Q: The target is 5-carboxymethyl-2-hydroxymuconate isomerase, from bacteria.

Target sequence: MPIITVSGIHNPSLDLNGLSKQIKRAVSGVGKLKLTEEQVTVFFPPDMNGIPHSEEIVVKIEGLFESPERTSAVRKTLANCVGAVVESFAREHLRHCRLIEVLVYEFRPATGFASIELKPEKEETQSD

Starting nanobody, numbered sequentially along the chain: EVQLVESGGGLVQAGGSLRLSCVASGITVYDSLLAWYRQPPGNERDWVATILFRAIRYADSVKGRFTVSRDNAKNTLYLQMNSLEPEDTATYYCWDYFNKIWGQGTLVTVSS

Here is the predicted structure of the unmutated complex.
Amino acid sequence: MPIITVSGIHNPSLDLNGLSKQIKRAVSGVGKLKLTEEQVTVFFPPDMNGIPHSEEIVVKIEGLFESPERTSAVRKTLANCVGAVVESFAREHLRHCRLIEVLVYEFRPATGFASIELKPEKEETQSD
Amino acid sequence: EVQLVESGGGLVQAGGSLRLSCVASGITVYDSLLAWYRQPPGNERDWVATILFRAIRYADSVKGRFTVSRDNAKNTLYLQMNSLEPEDTATYYCWDYFNKIWGQGTLVTVSS
Repeated sequence: MPIITVSGIHNPSLDLNGLSKQIKRAVSGVGKLKLTEEQVTVFFPPDMNGIPHSEEIVVKIEGLFESPERTSAVRKTLANCVGAVVESFAREHLRHCRLIEVLVYEFRPATGFASIELKPEKEETQSD
Repeated sequence: EVQLVESGGGLVQAGGSLRLSCVASGITVYDSLLAWYRQPPGNERDWVATILFRAIRYADSVKGRFTVSRDNAKNTLYLQMNSLEPEDTATYYCWDYFNKIWGQGTLVTVSS
């Protein structure tokens, strides 16, 4: 499950839910990744140093499991497609933004990984 | 229903130019995340270019030689291919990332 961290957006009034949705759709559209939108997590961390406007956006795509089909070419496609989504957002909403960088990191789960799923216990309800 | 229909492929000599078209229906090309991909004979589909609104990104192998454009009135995406090389020989496809729809493809053959 890849984690996408979008750093450098300092205006909390912007539609980040919409941006997150478009990023997830761009990732799932890179067919060789074999990822659904639900398998992608997107975060927008604040910068506590308080830069008043966004000049630079850094996107880190982490936790992308290695596979033979996820070649460097596929990862470059991923970086460029997510980059296009972020660039389109920045051109519309972030007039001071001058640089967008997208970094893709491979992950080998054998080196250290755990997945713990917490499902709420369901009550069965008789509808009649 | 979303459809993408490519056209404009053909045989061209090395150094030549060709313009491919992708006519869309069921979407608007301007606000869709669209791409050109190509599949060389016997190989996998390779990414060529991606466009969303005014953002355009190219693969390194085609940068400076290929240009993506749109005609919003005709709801059509274009790929202008200049300085063609034999390595550009492939079936070229439109792709809609959001709806996950391919076109049927158009064959480009570049002879040496």

A: Every structure and outcome here is a computed prediction, not a laboratory measurement.

Q: The first candidate is R54F. The binder's Arg54, in CDR2, only grazes the target's Arg91. What happens?

A: It is predicted to be severely damaging, so the starting design remains the running best. The variant cannot be placed reliably on the target. So faint an original contact does not explain the loss, though a rigid aromatic ring may fit poorly here.

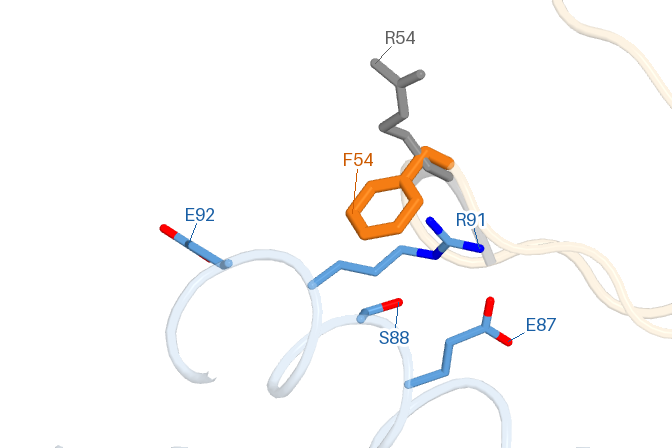
R54F is overlaid on the earlier pose near the target's Glu87, Ser88, Arg91 and Glu92, with the old side chain gray, the new one orange and target residues blue. The close-ups each come from a single predicted structure, whose polar contacts are dashed; the discussion ignores those that don't recur across predictions.

Q: The binder's Thr50, also in CDR2, rests against the target's Cys81. How does T50S fare?

A: It brings a large predicted loss and is dropped. No dependable binding pose emerges. Serine keeps the hydroxyl but lacks the methyl group, so it may be too small to fill the space beside Cys81.

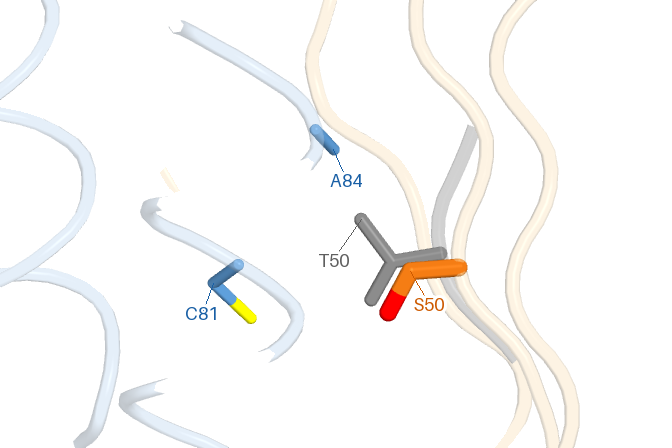
T50S is shown with the target's Cys81 and Ala84.

Q: And R57N/Y97I? The binder's Arg57 hydrogen-bonds to the target's Asn80 and lies against it and Ala84, while Tyr97 in CDR3 covers the target's Gly29 and Cys81.

A: The pair underperforms badly in silico and is discarded. Its placement is uncertain. Asparagine lacks arginine's reach and isoleucine lacks tyrosine's flat face, but either or both could be responsible.

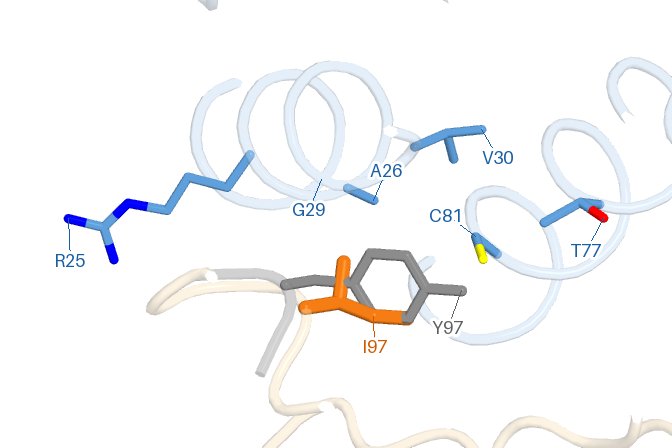
Y97I appears among the target's Arg25, Ala26, Gly29, Val30, Thr77 and Cys81.

Q: What about Y97K alone, replacing that ring over the target's Gly29 and Cys81?

A: This is predicted to be very damaging, and Tyr97 stays. The model finds no convincing arrangement for the complex. A flexible, charged lysine is probably a poor cover for a largely nonpolar patch.

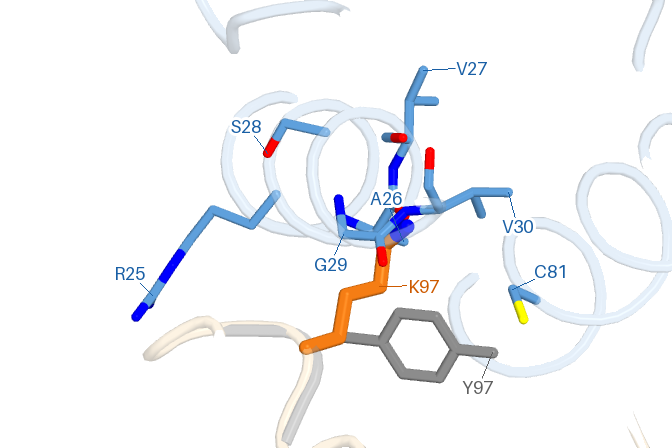
Y97K is overlaid on the earlier pose beside the target's Arg25 through Val30 and Cys81.

Q: In CDR2, the binder's Phe53 leans on the target's Ser88. What does F53Y do?

A: It gives a predicted gain and becomes the running best. Tyr53 meets the same serine with no new hydrogen bond, so the contacts leave the gain unexplained. A more polar side chain may simply suit this spot.

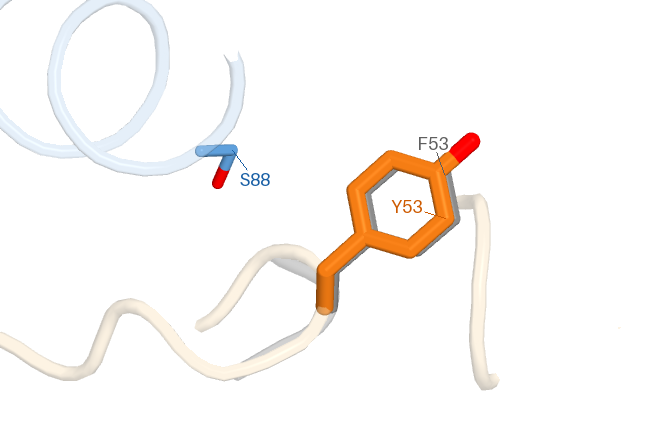
F53Y is shown next to the target's Ser88.

Q: The binder's Ala55 now sits against the target's Ala84, Glu87 and Ser88. How does A55S compare?

A: It underperforms in silico, so alanine is kept. Ser55 still meets Ala84 and Glu87 and adds a hydrogen bond to Glu87, but loses Ser88. The bond perhaps fails to repay the cost of taking a hydroxyl out of water and disturbing a close fit.

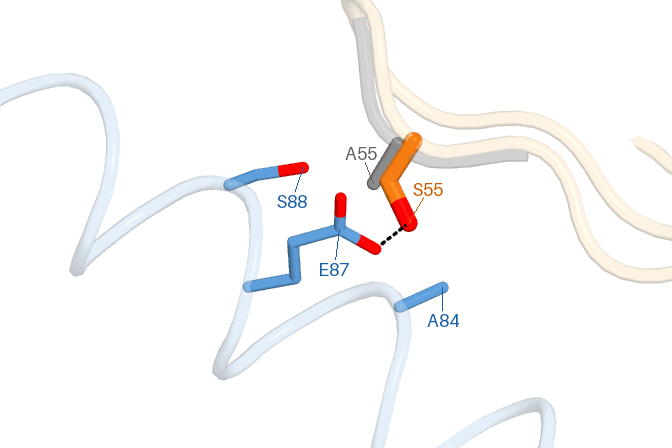
A55S is shown with the target's Ala84, Glu87 and Ser88.

Q: The binder's Leu52 contacts the target's Val85 and Ser88, with a backbone hydrogen bond to the latter. What comes of L52R?

A: A predicted loss, and it is not carried forward. Arg52 reaches both residues, but the hydrogen bond is gone. A likely drawback is placing a charge beside the nonpolar Val85.

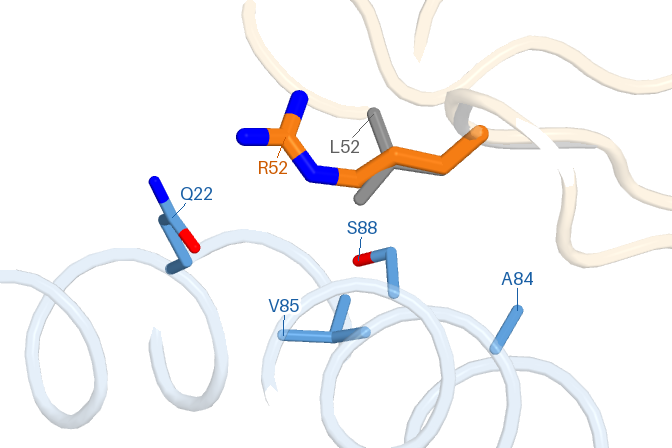
L52R appears with the target's Gln22, Ala84, Val85 and Ser88.

Q: Ile56 in the binder's CDR2 just brushes the target's Glu87. What about I56N?

A: The predicted loss is large, and isoleucine stays. No trustworthy pose results. The marginal contact cannot account for that, but a bulky hydrophobic side chain here may support the loop's own shape.

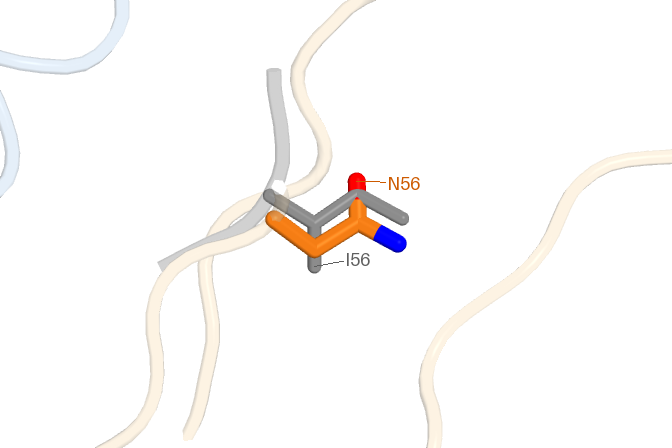
I56N is overlaid on the earlier pose, with no target residue close enough to draw.

Q: The binder's Arg54 lies at the fringe of the target's Glu87 and Arg91. How does R54K do?

A: It is predicted to be tolerated, with no real change, so the running best stands. Lys54 retains only a faint contact with Arg91. Arginine's particular head group seems to contribute little.

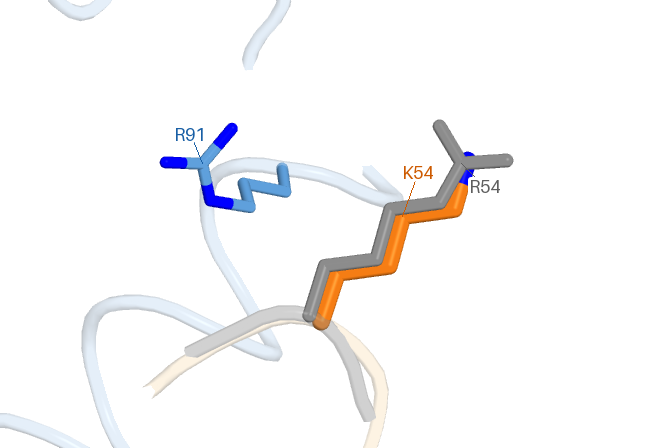
R54K is shown near the target's Arg91.

Q: In the running best, the binder's Tyr97 touches the target's Gly29, Val30 and Cys81. What does Y97F bring?

A: It is predicted to be advantageous and joins F53Y in the running best. Phe97 keeps Gly29 and Cys81 and trades Val30 for Ala26, while the binder's framework Trp47 gains contact with Cys81. Without the hydroxyl, the ring plausibly settles better against these small side chains. A preference for a nonpolar ring would also fit the lysine result.

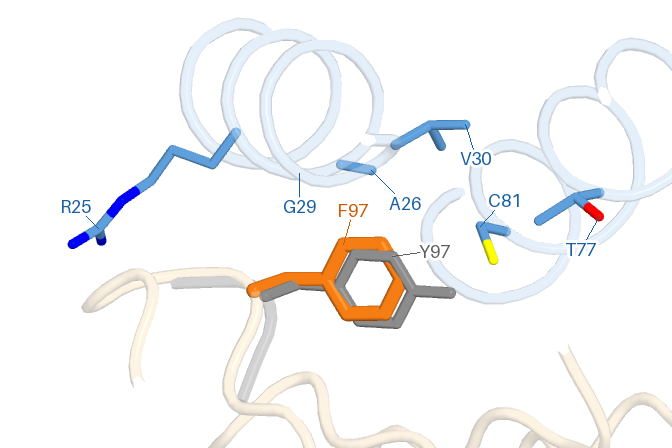
Y97F appears among the target's Arg25, Ala26, Gly29, Val30, Thr77 and Cys81.

Q: The binder's Arg54 now rests on the target's Arg91. What happens with R54S?

A: The outcome is about level in silico, and the replacement is not adopted. Ser54 hardly reaches Arg91, suggesting that neither length nor positive charge is needed here.

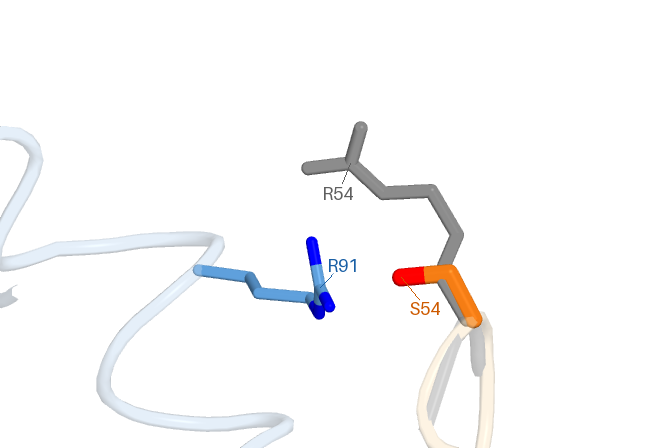
R54S is shown near the target's Arg91.

Q: How about L52M/Y53S? The binder's Leu52 lies on the target's Val85 and Ser88, with its backbone bond to Ser88, and Tyr53 also touches that serine.

A: The pair outperforms the running best in silico and takes its place. Met52 keeps both neighbors but not the hydrogen bond, Ser53 only skims Ser88, and the binder's Arg57 loses contact with the target's Ala84. These thinner contacts do not explain the gain, and neither replacement can be credited alone. Since the bond vanishes with both methionine and arginine, the earlier L52R loss more likely reflects charge or shape.

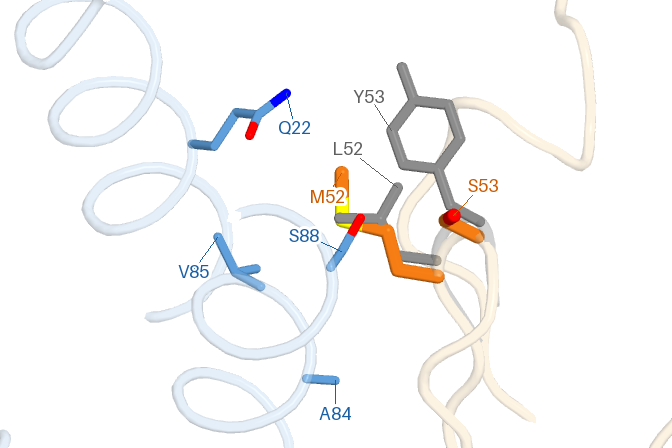
L52M/Y53S is shown with the target's Gln22, Ala84, Val85 and Ser88.

Q: The binder's Ile56 still makes only glancing contact with the target's Glu87. What is the effect of I56Y?

A: It is predicted to be neutral, so isoleucine remains. Tyr56 is just as peripheral. Set beside the asparagine result, this suggests that hydrophobic bulk matters more here than exact shape.

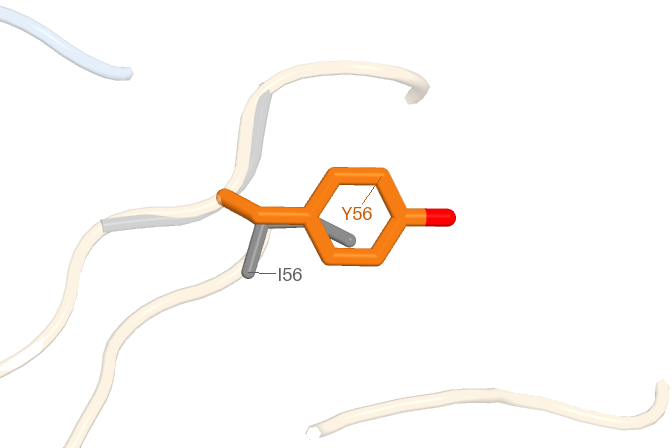
I56Y is shown, with no target residue close enough to draw.

Q: And T50N, where the binder's threonine meets the target's Cys81?

A: It is tolerated in silico without a gain, and is set aside. Asn50 keeps Cys81 and hydrogen-bonds to the backbone of the target's Asn80. The binder's Leu33 shifts from the target's Val85 to Cys81, its Trp47 loses Cys81, and its Asp60 loses a salt bridge to the target's Lys76. These changes may cancel out. Unlike serine, asparagine seems large enough to fill the site.

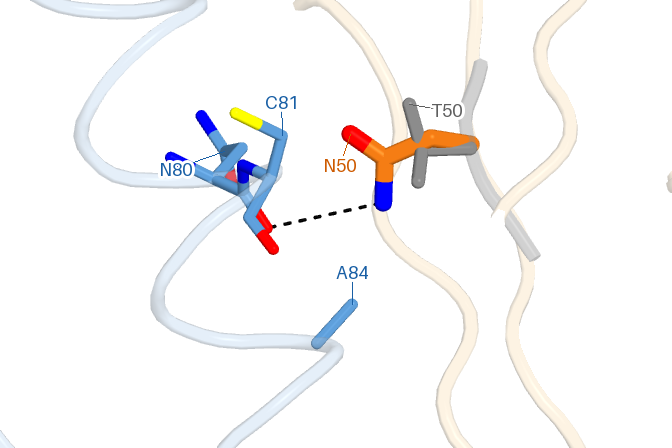
T50N appears with the target's Asn80, Cys81 and Ala84.

Q: Phe98 in the binder's CDR3 lies against the target's Gln22 and Arg25, with a backbone hydrogen bond to Arg25. What does F98E do?

A: The prediction is essentially unchanged, and phenylalanine is retained. Glu98 still touches Arg25 and forms a salt bridge with it, but loses Gln22 and the backbone bond. The binder's Met52 picks up Gln22, and its Arg57 regains the target's Ala84. Charge pairing appears to substitute for the ring's contacts.

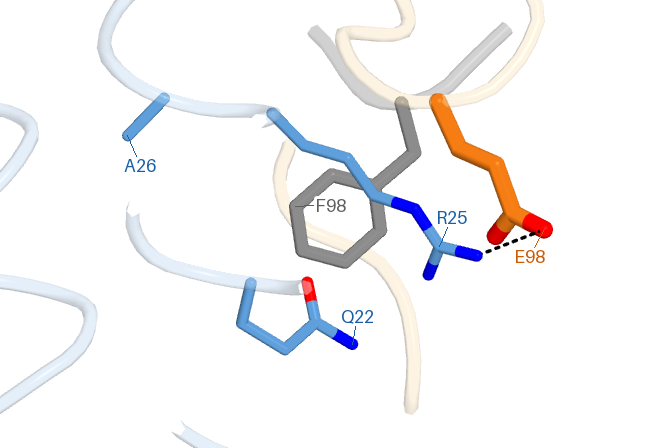
F98E is shown with the target's Gln22, Arg25 and Ala26.

Q: The binder's Arg54 now holds its positive charge close to that of the target's Arg91. How does R54V fare?

A: It is predicted to be tolerated but no better, so arginine stays. Val54 rests against Arg91 without the like-charge pairing, which suggests that any repulsion is mild. Of the replacements here, only phenylalanine is predicted to be damaging.

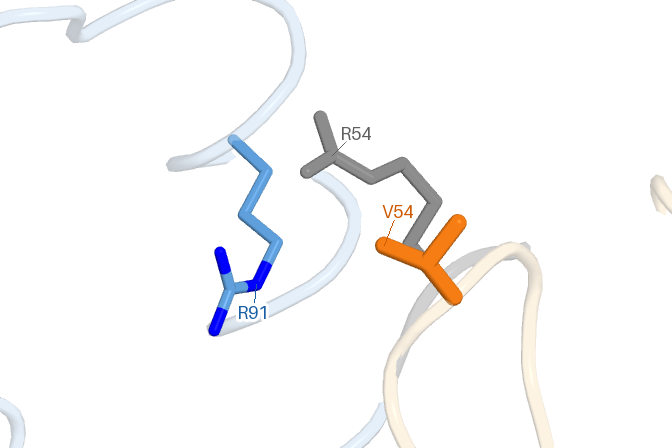
R54V is shown beside the target's Arg91.

Q: Which design is best overall?

A: The one carrying L52M/F53S/Y97F relative to the start, with position 53 passing through tyrosine. It far outperforms the starting nanobody in silico, and its interface is predicted with confidence.

Final sequence: EVQLVESGGGLVQAGGSLRLSCVASGITVYDSLLAWYRQPPGNERDWVATIMSRAIRYADSVKGRFTVSRDNAKNTLYLQMNSLEPEDTATYYCWDFFNKIWGQGTLVTVSS

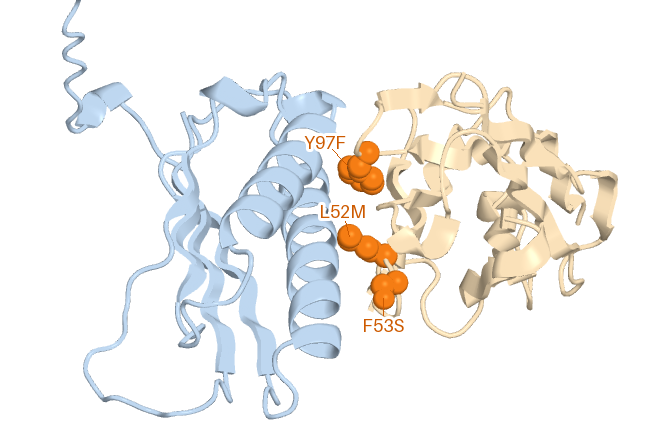
The whole final complex shows the target in pale blue and the binder in pale orange, with side chains that differ from the start as orange spheres.

Q: What does this target want from a binder?

A: The predictions favor nonpolar cover for a helical surface rich in small residues. The binder's Phe97 spans the target's Ala26, Gly29 and Cys81, where a plain aromatic ring does best. Around it, the binder's Leu33 meets Ala26 and Val85, Trp47 meets Thr77, Asn80 and Cys81, and Trp95 covers Gly29 and hydrogen-bonds to its backbone.

In CDR2, the predictions favor threonine or asparagine at 50, methionine or leucine at 52, alanine at 55 and hydrophobic bulk at 56. Position 53 needs no ring, at least alongside Met52, and 54 accepts varied side chains. In CDR3, position 98 can meet the target's Arg25 with either a ring or an acid.

Polar contacts complete the modelled interface. The binder's Glu44, Asp60 and Lys100 pair with the target's Lys32, Lys76 and Glu37, respectively, while its Arg57 hydrogen-bonds to Asn80 and its Lys100 to Ser28. None of these is probed alone.

The predictions argue against positive charge at binder positions 52 and 97, serine at 50 or 55, phenylalanine at 54 and asparagine at 56. An added hydrogen bond or salt bridge is no guarantee of a predicted gain when it displaces existing contacts.